# Designing a minibinder against a BC1872 family protein

The target is a BC1872 family protein from Priestia.

Target sequence: MENKEIDRLIIDKVLELPYHETEWFGYWVVLKEGQLSTLFSPSSNIQDAWIVLEKFKEKDFLYTVQNQVGGNYEVSLTDWGGMCSTFRGVNESLPLAICQASLKAKGIEIN

Starting binder sequence: SAAKKEVVNQILAQLEKEGRFVAKKAAKAGRSEEAQENFVRKMKEASLELIKILTGEEASKEVEEEIDRILDRIVEEEFIAAAN

The predicted pose of the binder on its target:
Amino acid sequence: MENKEIDRLIIDKVLELPYHETEWFGYWVVLKEGQLSTLFSPSSNIQDAWIVLEKFKEKDFLYTVQNQVGGNYEVSLTDWGGMCSTFRGVNESLPLAICQASLKAKGIEIN
Amino acid sequence: SAAKKEVVNQILAQLEKEGRFVAKKAAKAGRSEEAQENFVRKMKEASLELIKILTGEEASKEVEEEIDRILDRIVEEEFIAAAN
Repeated sequence: MENKEIDRLIIDKVLELPYHETEWFGYWVVLKEGQLSTLFSPSSNIQDAWIVLEKFKEKDFLYTVQNQVGGNYEVSLTDWGGMCSTFRGVNESLPLAICQASLKAKGIEIN
Repeated sequence: SAAKKEVVNQILAQLEKEGRFVAKKAAKAGRSEEAQENFVRKMKEASLELIKILTGEEASKEVEEEIDRILDRIVEEEFIAAAN
């Protein structure tokens, strides 16, 4: 799955925020009044990926971020307020590990 | 060069077209002066960064002024006039 499709799924299924996709300017996401994000790319930009993690923290998820031998990052999201299910993303790219865990929490596999 | 100038012209055309769609969505979230300033700042930052990425050069003063004119017009039409 390409990064652009991962970004679209994060915006649409995880964040559930108003957005617009442009040819030249990427994804524009309205986070709230007076808070527009442009070129939003959580699959490749760590600041944008942290916005995604903060969304889960607001929903009473617990998260961990840890490195592994061999250079991968593991991100886990645990639904503390629900079934206590844990959703894991593993990737050498921390933004992608965050996106993988986040999409798994919404029932979406990105391999 | 002529190729770089054409890329800049395409970016400006897309800014005017696509910026209106973004402005419509941003204005639905709020039309305060703060929201207008945030829209202009974010759109200008994105436009300047895209020019730098695609041409390898910083935008000229003349191009920056054109970006300002485009964004001011979009704000007037989508945040201010559309509220009436």

All structures and binding effects described here are computed predictions, not measurements.

1. The N38A, L54S candidate is compared with the template, meaning the best design so far, here the starting binder. Its binding is predicted to be worse. In the template's helix 2, N38 hydrogen-bonds to the backbone of target G34 and L36, and L54 rests against target W24. Alanine cannot make those side-chain bonds, and serine offers an aromatic ring little nonpolar surface. Either loss could matter, but the candidate has no reliable pose to inspect.

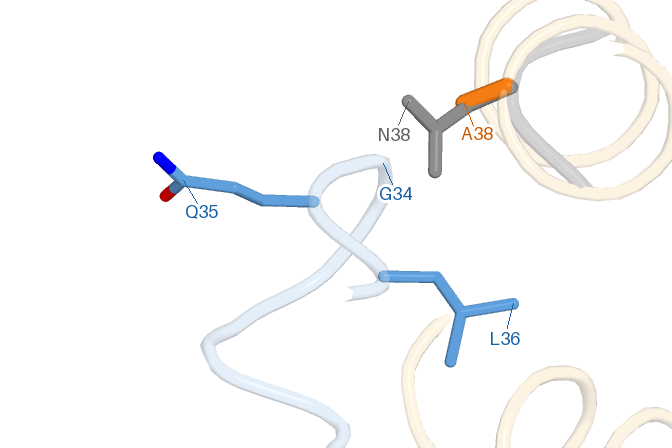
N38A overlaid on the template's pose, with the old side chain gray, the new one orange, and target G34, Q35 and L36 blue. In every panel, a dashed line is a polar contact in that particular model; some don't hold up in repeat predictions, and the text doesn't count them.

2. Together, F21L and F39W are predicted to reduce affinity. Binder F21, in helix 1, lies against target H20, while F39, in helix 2, only grazes target L36. Leucine removes an aromatic partner for the histidine, and tryptophan may need more room than position 39 allows. Both are inferences, since the candidate cannot be placed with confidence.

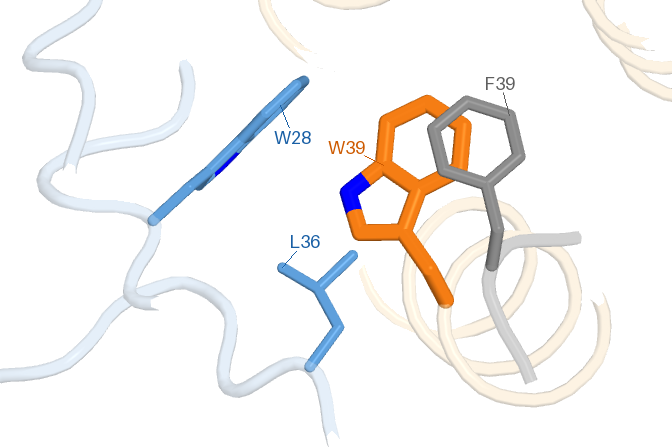
F39W overlaid on the template's pose, with target W28 and L36.

3. If E18L and L54D are made, the binder is expected to bind far worse. No dependable complex emerges. In the template, E18 of helix 1 touches target T22, and L54 covers part of target W24. Aspartate would put a charge against that ring, where shedding water is costly, though the loss of the polar group at binder position 18 may also contribute.

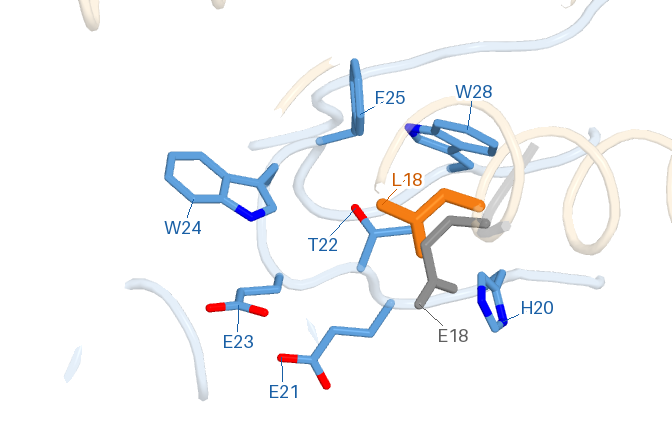
E18L overlaid on the template's pose, with target H20 through F25 and W28.

4. With E18F and A46V, the modelled complex seems more loosely bound. Binder E18 sits against target T22, and the small A46 of helix 2 meets target L39. Phenylalanine replaces a flexible, charged side chain with a rigid ring, and β-branched valine suits a helix less well than alanine. The geometry is too uncertain to show which matters.

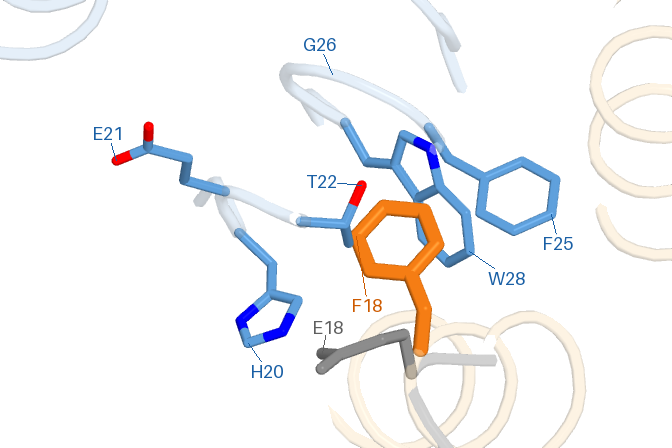
E18F overlaid on the template's pose, with target residues including H20, T22, F25 and W28.

5. The K25V, I53E candidate is set against the template, and its predicted binding is far better. In helix 1, K25 lay against target Y19 and H20, whereas V25 meets P18 and Y19. Binder E18 also gains contact with target E23 and F25 and a hydrogen bond to the W24 backbone. A compact nonpolar residue may let the helix settle against this loop. Position 53, in helix 2, has no lasting target contact before or after, but an indirect effect remains possible. Both changes enter the template.

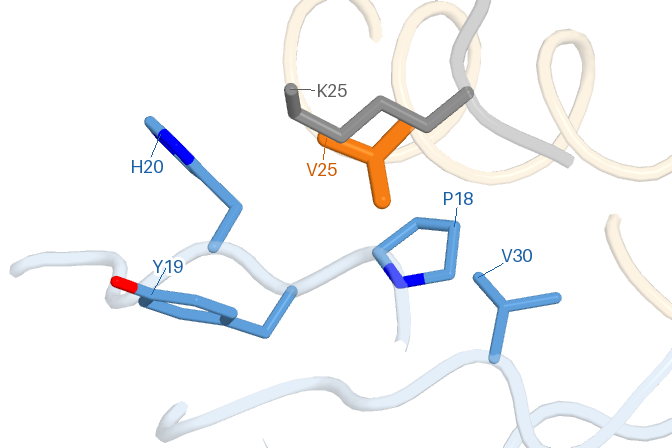
K25V, with target P18, Y19, H20 and V30.

6. The pair G30K and M43L is computed to reduce affinity sharply, and it leaves no trustworthy pose. Template G30, in the loop between the helices, brushes target E33, and M43, in helix 2, fits against target F25 and W28. Glycine permits turns that lysine makes less readily, and flexible methionine may follow the aromatic rings better than branched leucine can.

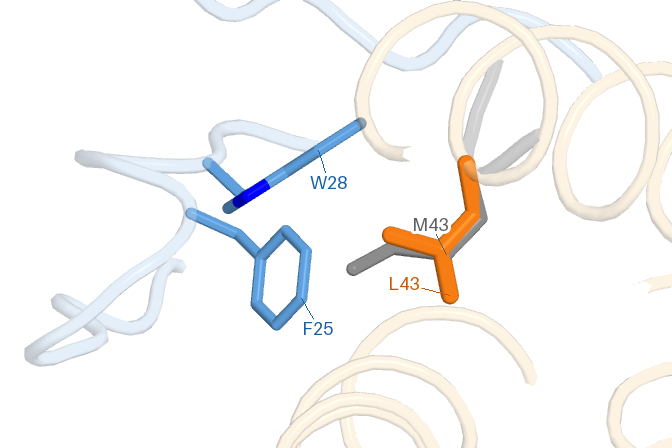
M43L overlaid on the template's pose, with target F25 and W28.

7. If A29W, S32Y and M43I are made, far weaker binding is predicted. Binder A29, in helix 1, touches target V30, and loop residue S32 hydrogen-bonds to target E33 through both backbone and side chain. Large rings may crowd these small sites, while isoleucine again puts a branched side chain beside target F25 and W28. No credible complex is available to check either idea.

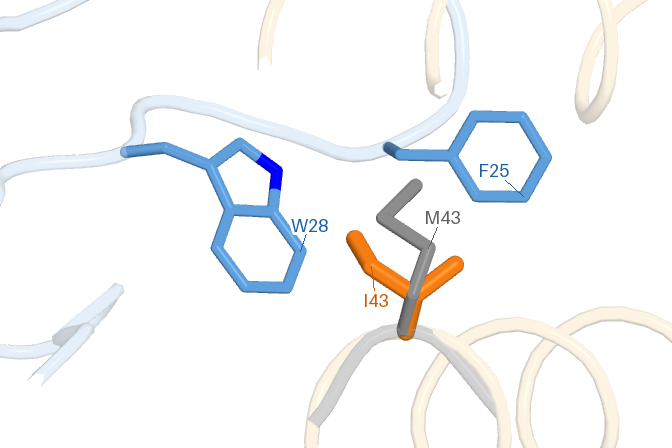
M43I overlaid on the template's pose, with target F25 and W28.

8. With F21K and A35S, the computed complex seems much more loosely bound. K21 keeps the contact with target H20. In helix 2, A35 hardly reached target E33 and G34, whereas S35 hydrogen-bonds to E33 and the G34 backbone. Binder E18 and V22 also engage target H20, but I11 and L15 leave target F25, and E18 loses its bond to the target E23 backbone. The new polar contacts apparently fail to repay these losses.

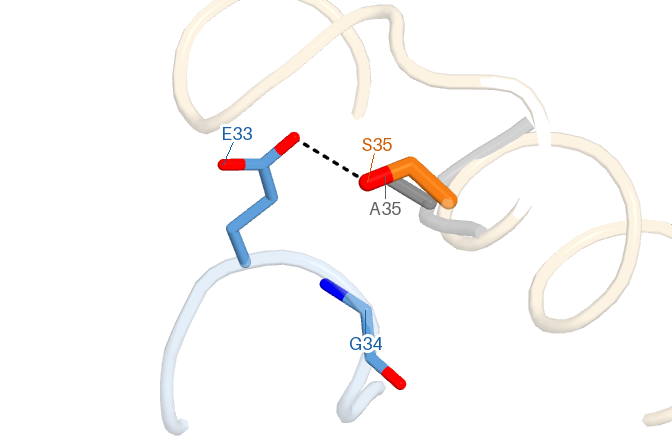
A35S, with target E33 and G34.

9. The L15P, A29I candidate is weighed against the template, and its computed binding is far worse. Both changes fall in helix 1, where L15 contacts target F25 and A29 contacts target V30. Proline lacks the backbone NH that a helix needs, so it probably distorts the helix as well as removing the leucine contact. Isoleucine may also be too bulky at position 29. The binder's placement is unresolved.

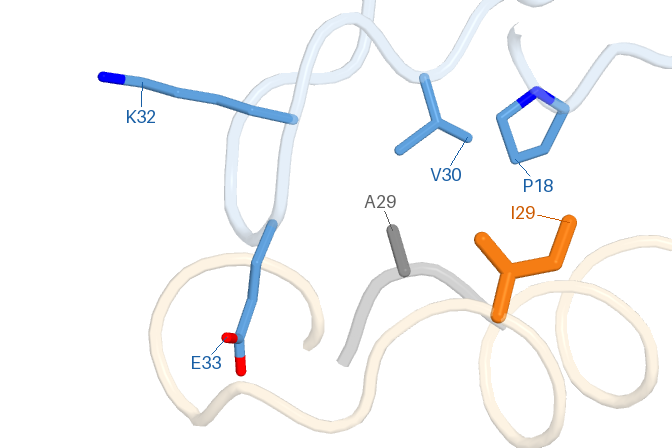
A29I overlaid on the template's pose, with target P18, V30, K32 and E33.

10. In combination, F21H, F39M and L50Y are predicted to lower affinity greatly. In the template, F21 meets target H20, F39 meets target L36, and L50 of helix 2 nestles against target W24 and F25. Tyrosine may fit poorly against these rings, and both phenylalanine contacts are altered at once. Without a dependable pose, the cause stays open.

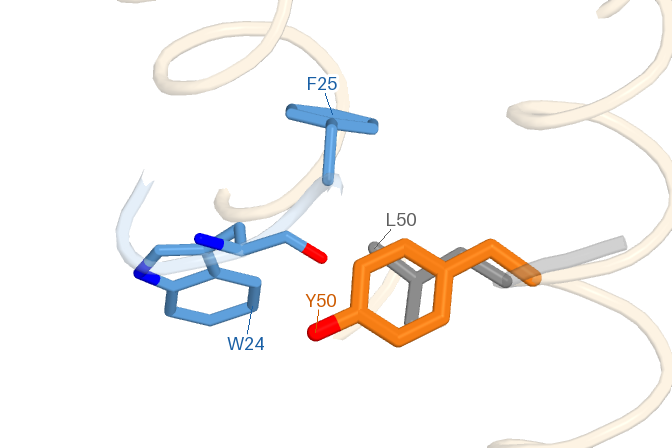
L50Y overlaid on the template's pose, with target W24 and F25.

11. If E18F and M43W are made, the binder is expected to hold the target far less well. Template E18 runs along target T22 to F25 and hydrogen-bonds to the backbone of E23 and W24, which a phenylalanine side chain cannot do. Tryptophan may overfill the space that binder M43 occupies beside target F25 and W28. No convincing pose results, suggesting that an aromatic patch need not welcome more rings.

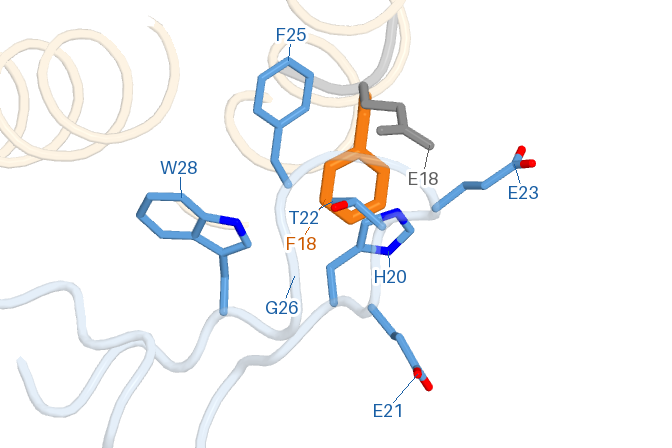
E18F overlaid on the template's pose, with target residues including T22, E23, F25 and W28.

12. With V25W and A26F, the predicted complex seems far more loosely bound. Binder V25 touched target P18 and Y19, and W25 adds H20, W28, V29, V30 and L36. Next to it in helix 1, A26 touched target L36, and F26 adds V30 and G34. Binder N38 gains contact with target L36, but F21 leaves target H20, and the backbones of binder R31 and S32 lose their bonds to target E33. The large rings plausibly win their contacts by displacing their neighbours.

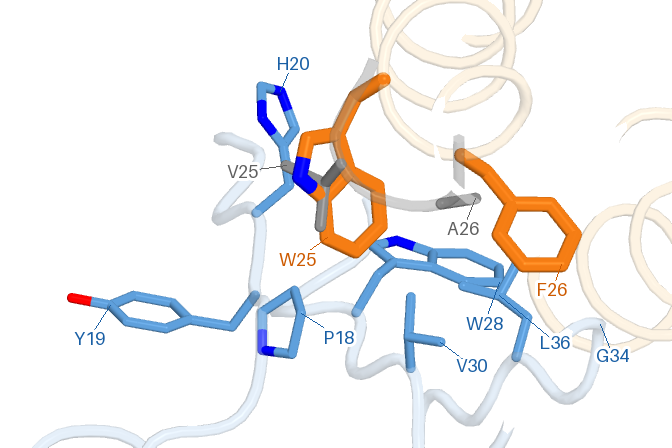
V25W and A26F, with target P18, Y19, H20, W28, V30, G34 and L36.

13. The F21E, E34A, A35Q candidate is compared with the template, and its binding is predicted to be better. In helix 2, E34 and A35 scarcely reached the target. Now the pose shifts: A34 meets target L36, and Q35 lies along L36 and S37, bonding to the S37 backbone. Binder N38 gains contact with target L36 and bonds to T38 and the S37 backbone. These gains seem to outweigh losses in helix 1, where E21 only skims target H20, I11 leaves target F25, and V25 leaves target P18 and Y19. All three changes are carried forward.

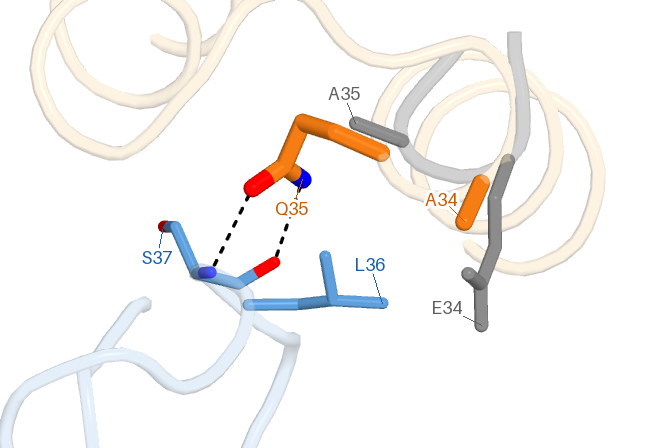
A35Q and E34A, with target L36 and S37 and the earlier binder overlaid on the candidate's pose.

14. Together, A34E and Q35S are computed to reduce affinity steeply. E34 loses alanine's contact with target L36, and S35 gives up glutamine's hold on target L36 and S37, merely brushing E33 and G34. The pose moves, with binder E18, E21 and V22 engaging target H20 while L15 leaves target F25. Since E21 is retained, the previous gain probably depends on position 34, position 35 or both.

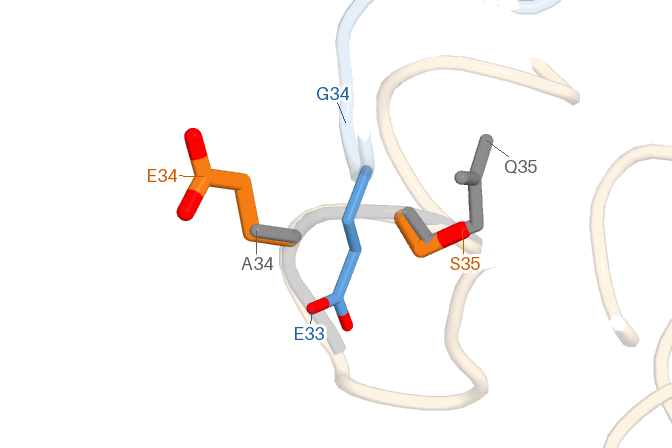
Q35S and A34E, with target E33 and G34 and the earlier binder overlaid on the candidate's pose.

15. If E21D, F39V and L50S are made, much poorer binding is expected. Template E21 has little contact with target H20, but F39 now rests on target W28, and L50 on target W24 and F25. Smaller valine and polar serine would leave these rings less covered. That is a likely explanation, although the candidate's own geometry is uncertain.

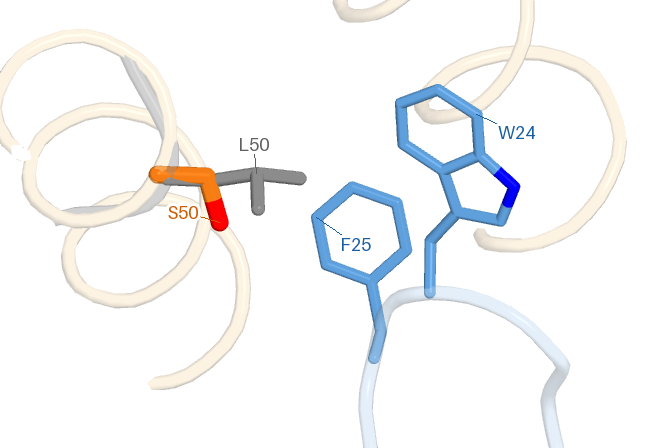
L50S overlaid on the template's pose, with target W24 and F25.

16. With V22I and S47T, the modelled complex seems less tightly bound. In helix 1, I22 keeps valine's contact with target W28 and adds T22. In helix 2, T47 only grazes target F25, as serine did. Each change adds a single carbon, and the contacts do not explain the decline.

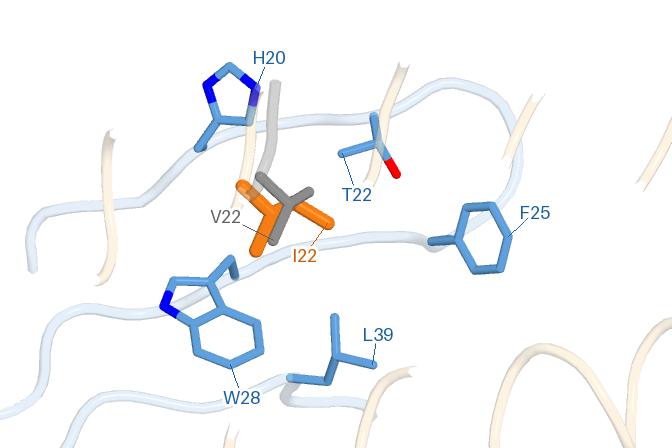
V22I, with target H20, T22, F25, W28 and L39.

17. The Q10K, A46K candidate is set against the template, and its computed binding is better. Position 10, in helix 1, stays at the fringe of target W24. A46 scarcely reached target F25 and L39, whereas K46 lies against F25, and binder E18 gains a hydrogen bond to the F25 backbone. Lysine's long hydrocarbon stem can cover a ring while its charge stays in water, which may help here. Neither change is tested alone, and both join the template.

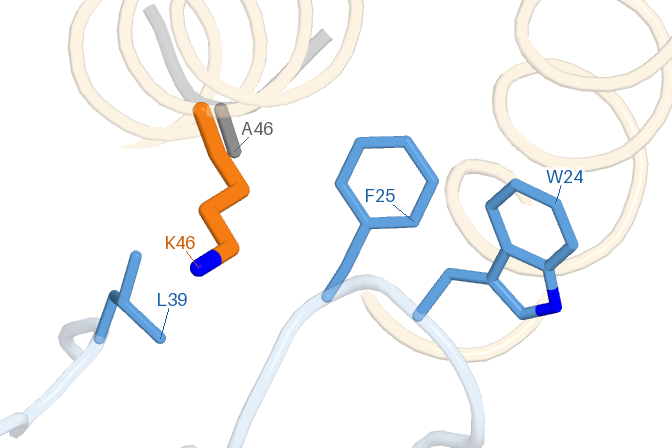
A46K, with target W24, F25 and L39.

18. The combination of Q35M, K46A and L50K is predicted to weaken affinity greatly. The pose shifts, and M35 lies against target E33, G34 and L36 without glutamine's bond to the S37 backbone. A46 still touches target F25 and also meets W28. K50 keeps leucine's partners, target W24 and F25, and bonds to the W24 backbone, but brings a charge to a nonpolar patch. Binder L15 leaves target F25, E18 loses its bond there, and A34 leaves target L36, so the damage appears to be spread across both helices.

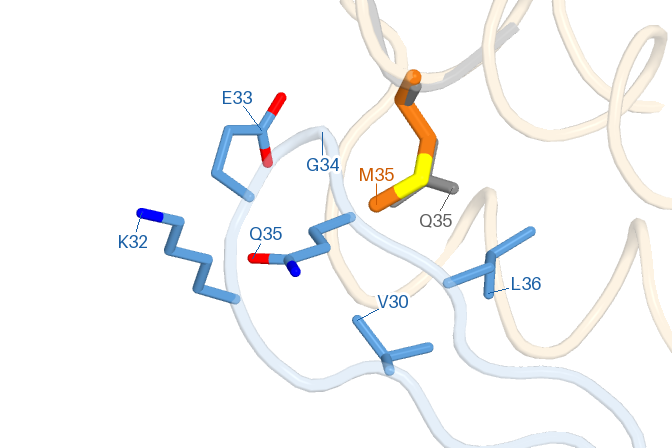
Q35M, with target V30 and K32 through L36 and the earlier binder overlaid on the candidate's pose.

The best design overall is candidate 17, which is predicted to bind far better than the starting binder and has a confidently modelled interface. It carries Q10K, F21E, K25V, E34A, A35Q, A46K and I53E.

Final binder sequence: SAAKKEVVNKILAQLEKEGREVAKVAAKAGRSEAQQENFVRKMKEKSLELIKELTGEEASKEVEEEIDRILDRIVEEEFIAAAN

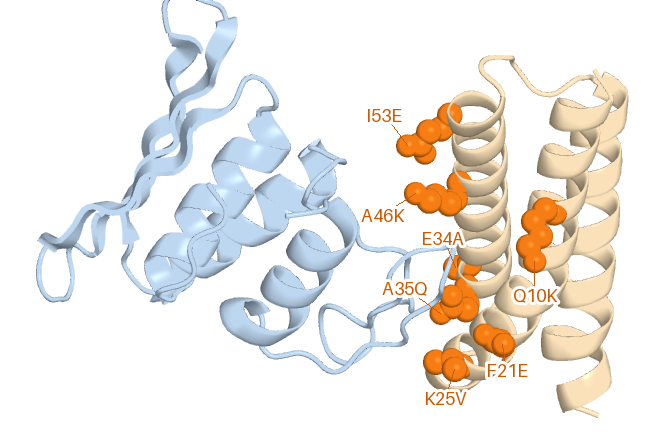
The whole final complex, with the target pale blue, the binder pale orange, and side chains that differ from the start as orange spheres.

The predictions favor a binder that covers target W24, F25 and W28 with well-fitted nonpolar surface. Binder I11, Q14, L50 and L54 meet W24; L15, M43, K46 and L50 meet F25; and V22, F39, K42 and M43 meet W28. Most of this surface is aliphatic, including flexible methionine at 43, leucine at 50 and the stems of the lysines.

They also favor polar side chains long enough to reach the target's loop backbone. Binder E18 bonds to the backbone of target E23, W24 and F25 despite the nearby negative charge of E23. The amides of binder Q35 and N38 bond to the target S37 backbone, with N38 also reaching T38. Compact nonpolar residues suit the flanks, with binder V25 against target H20 and A34 against target L36.

Because every candidate combines changes, advice on any single position is an inference. With that limit, the predictions disfavor large rings at binder positions 25, 26, 29 and 43, proline within helix 1, nonpolar replacements for E18, serine at 35, and polar or charged replacements for L50 and L54. They favor added contacts mainly when the aromatic patch stays covered and the target's loop backbone stays hydrogen-bonded.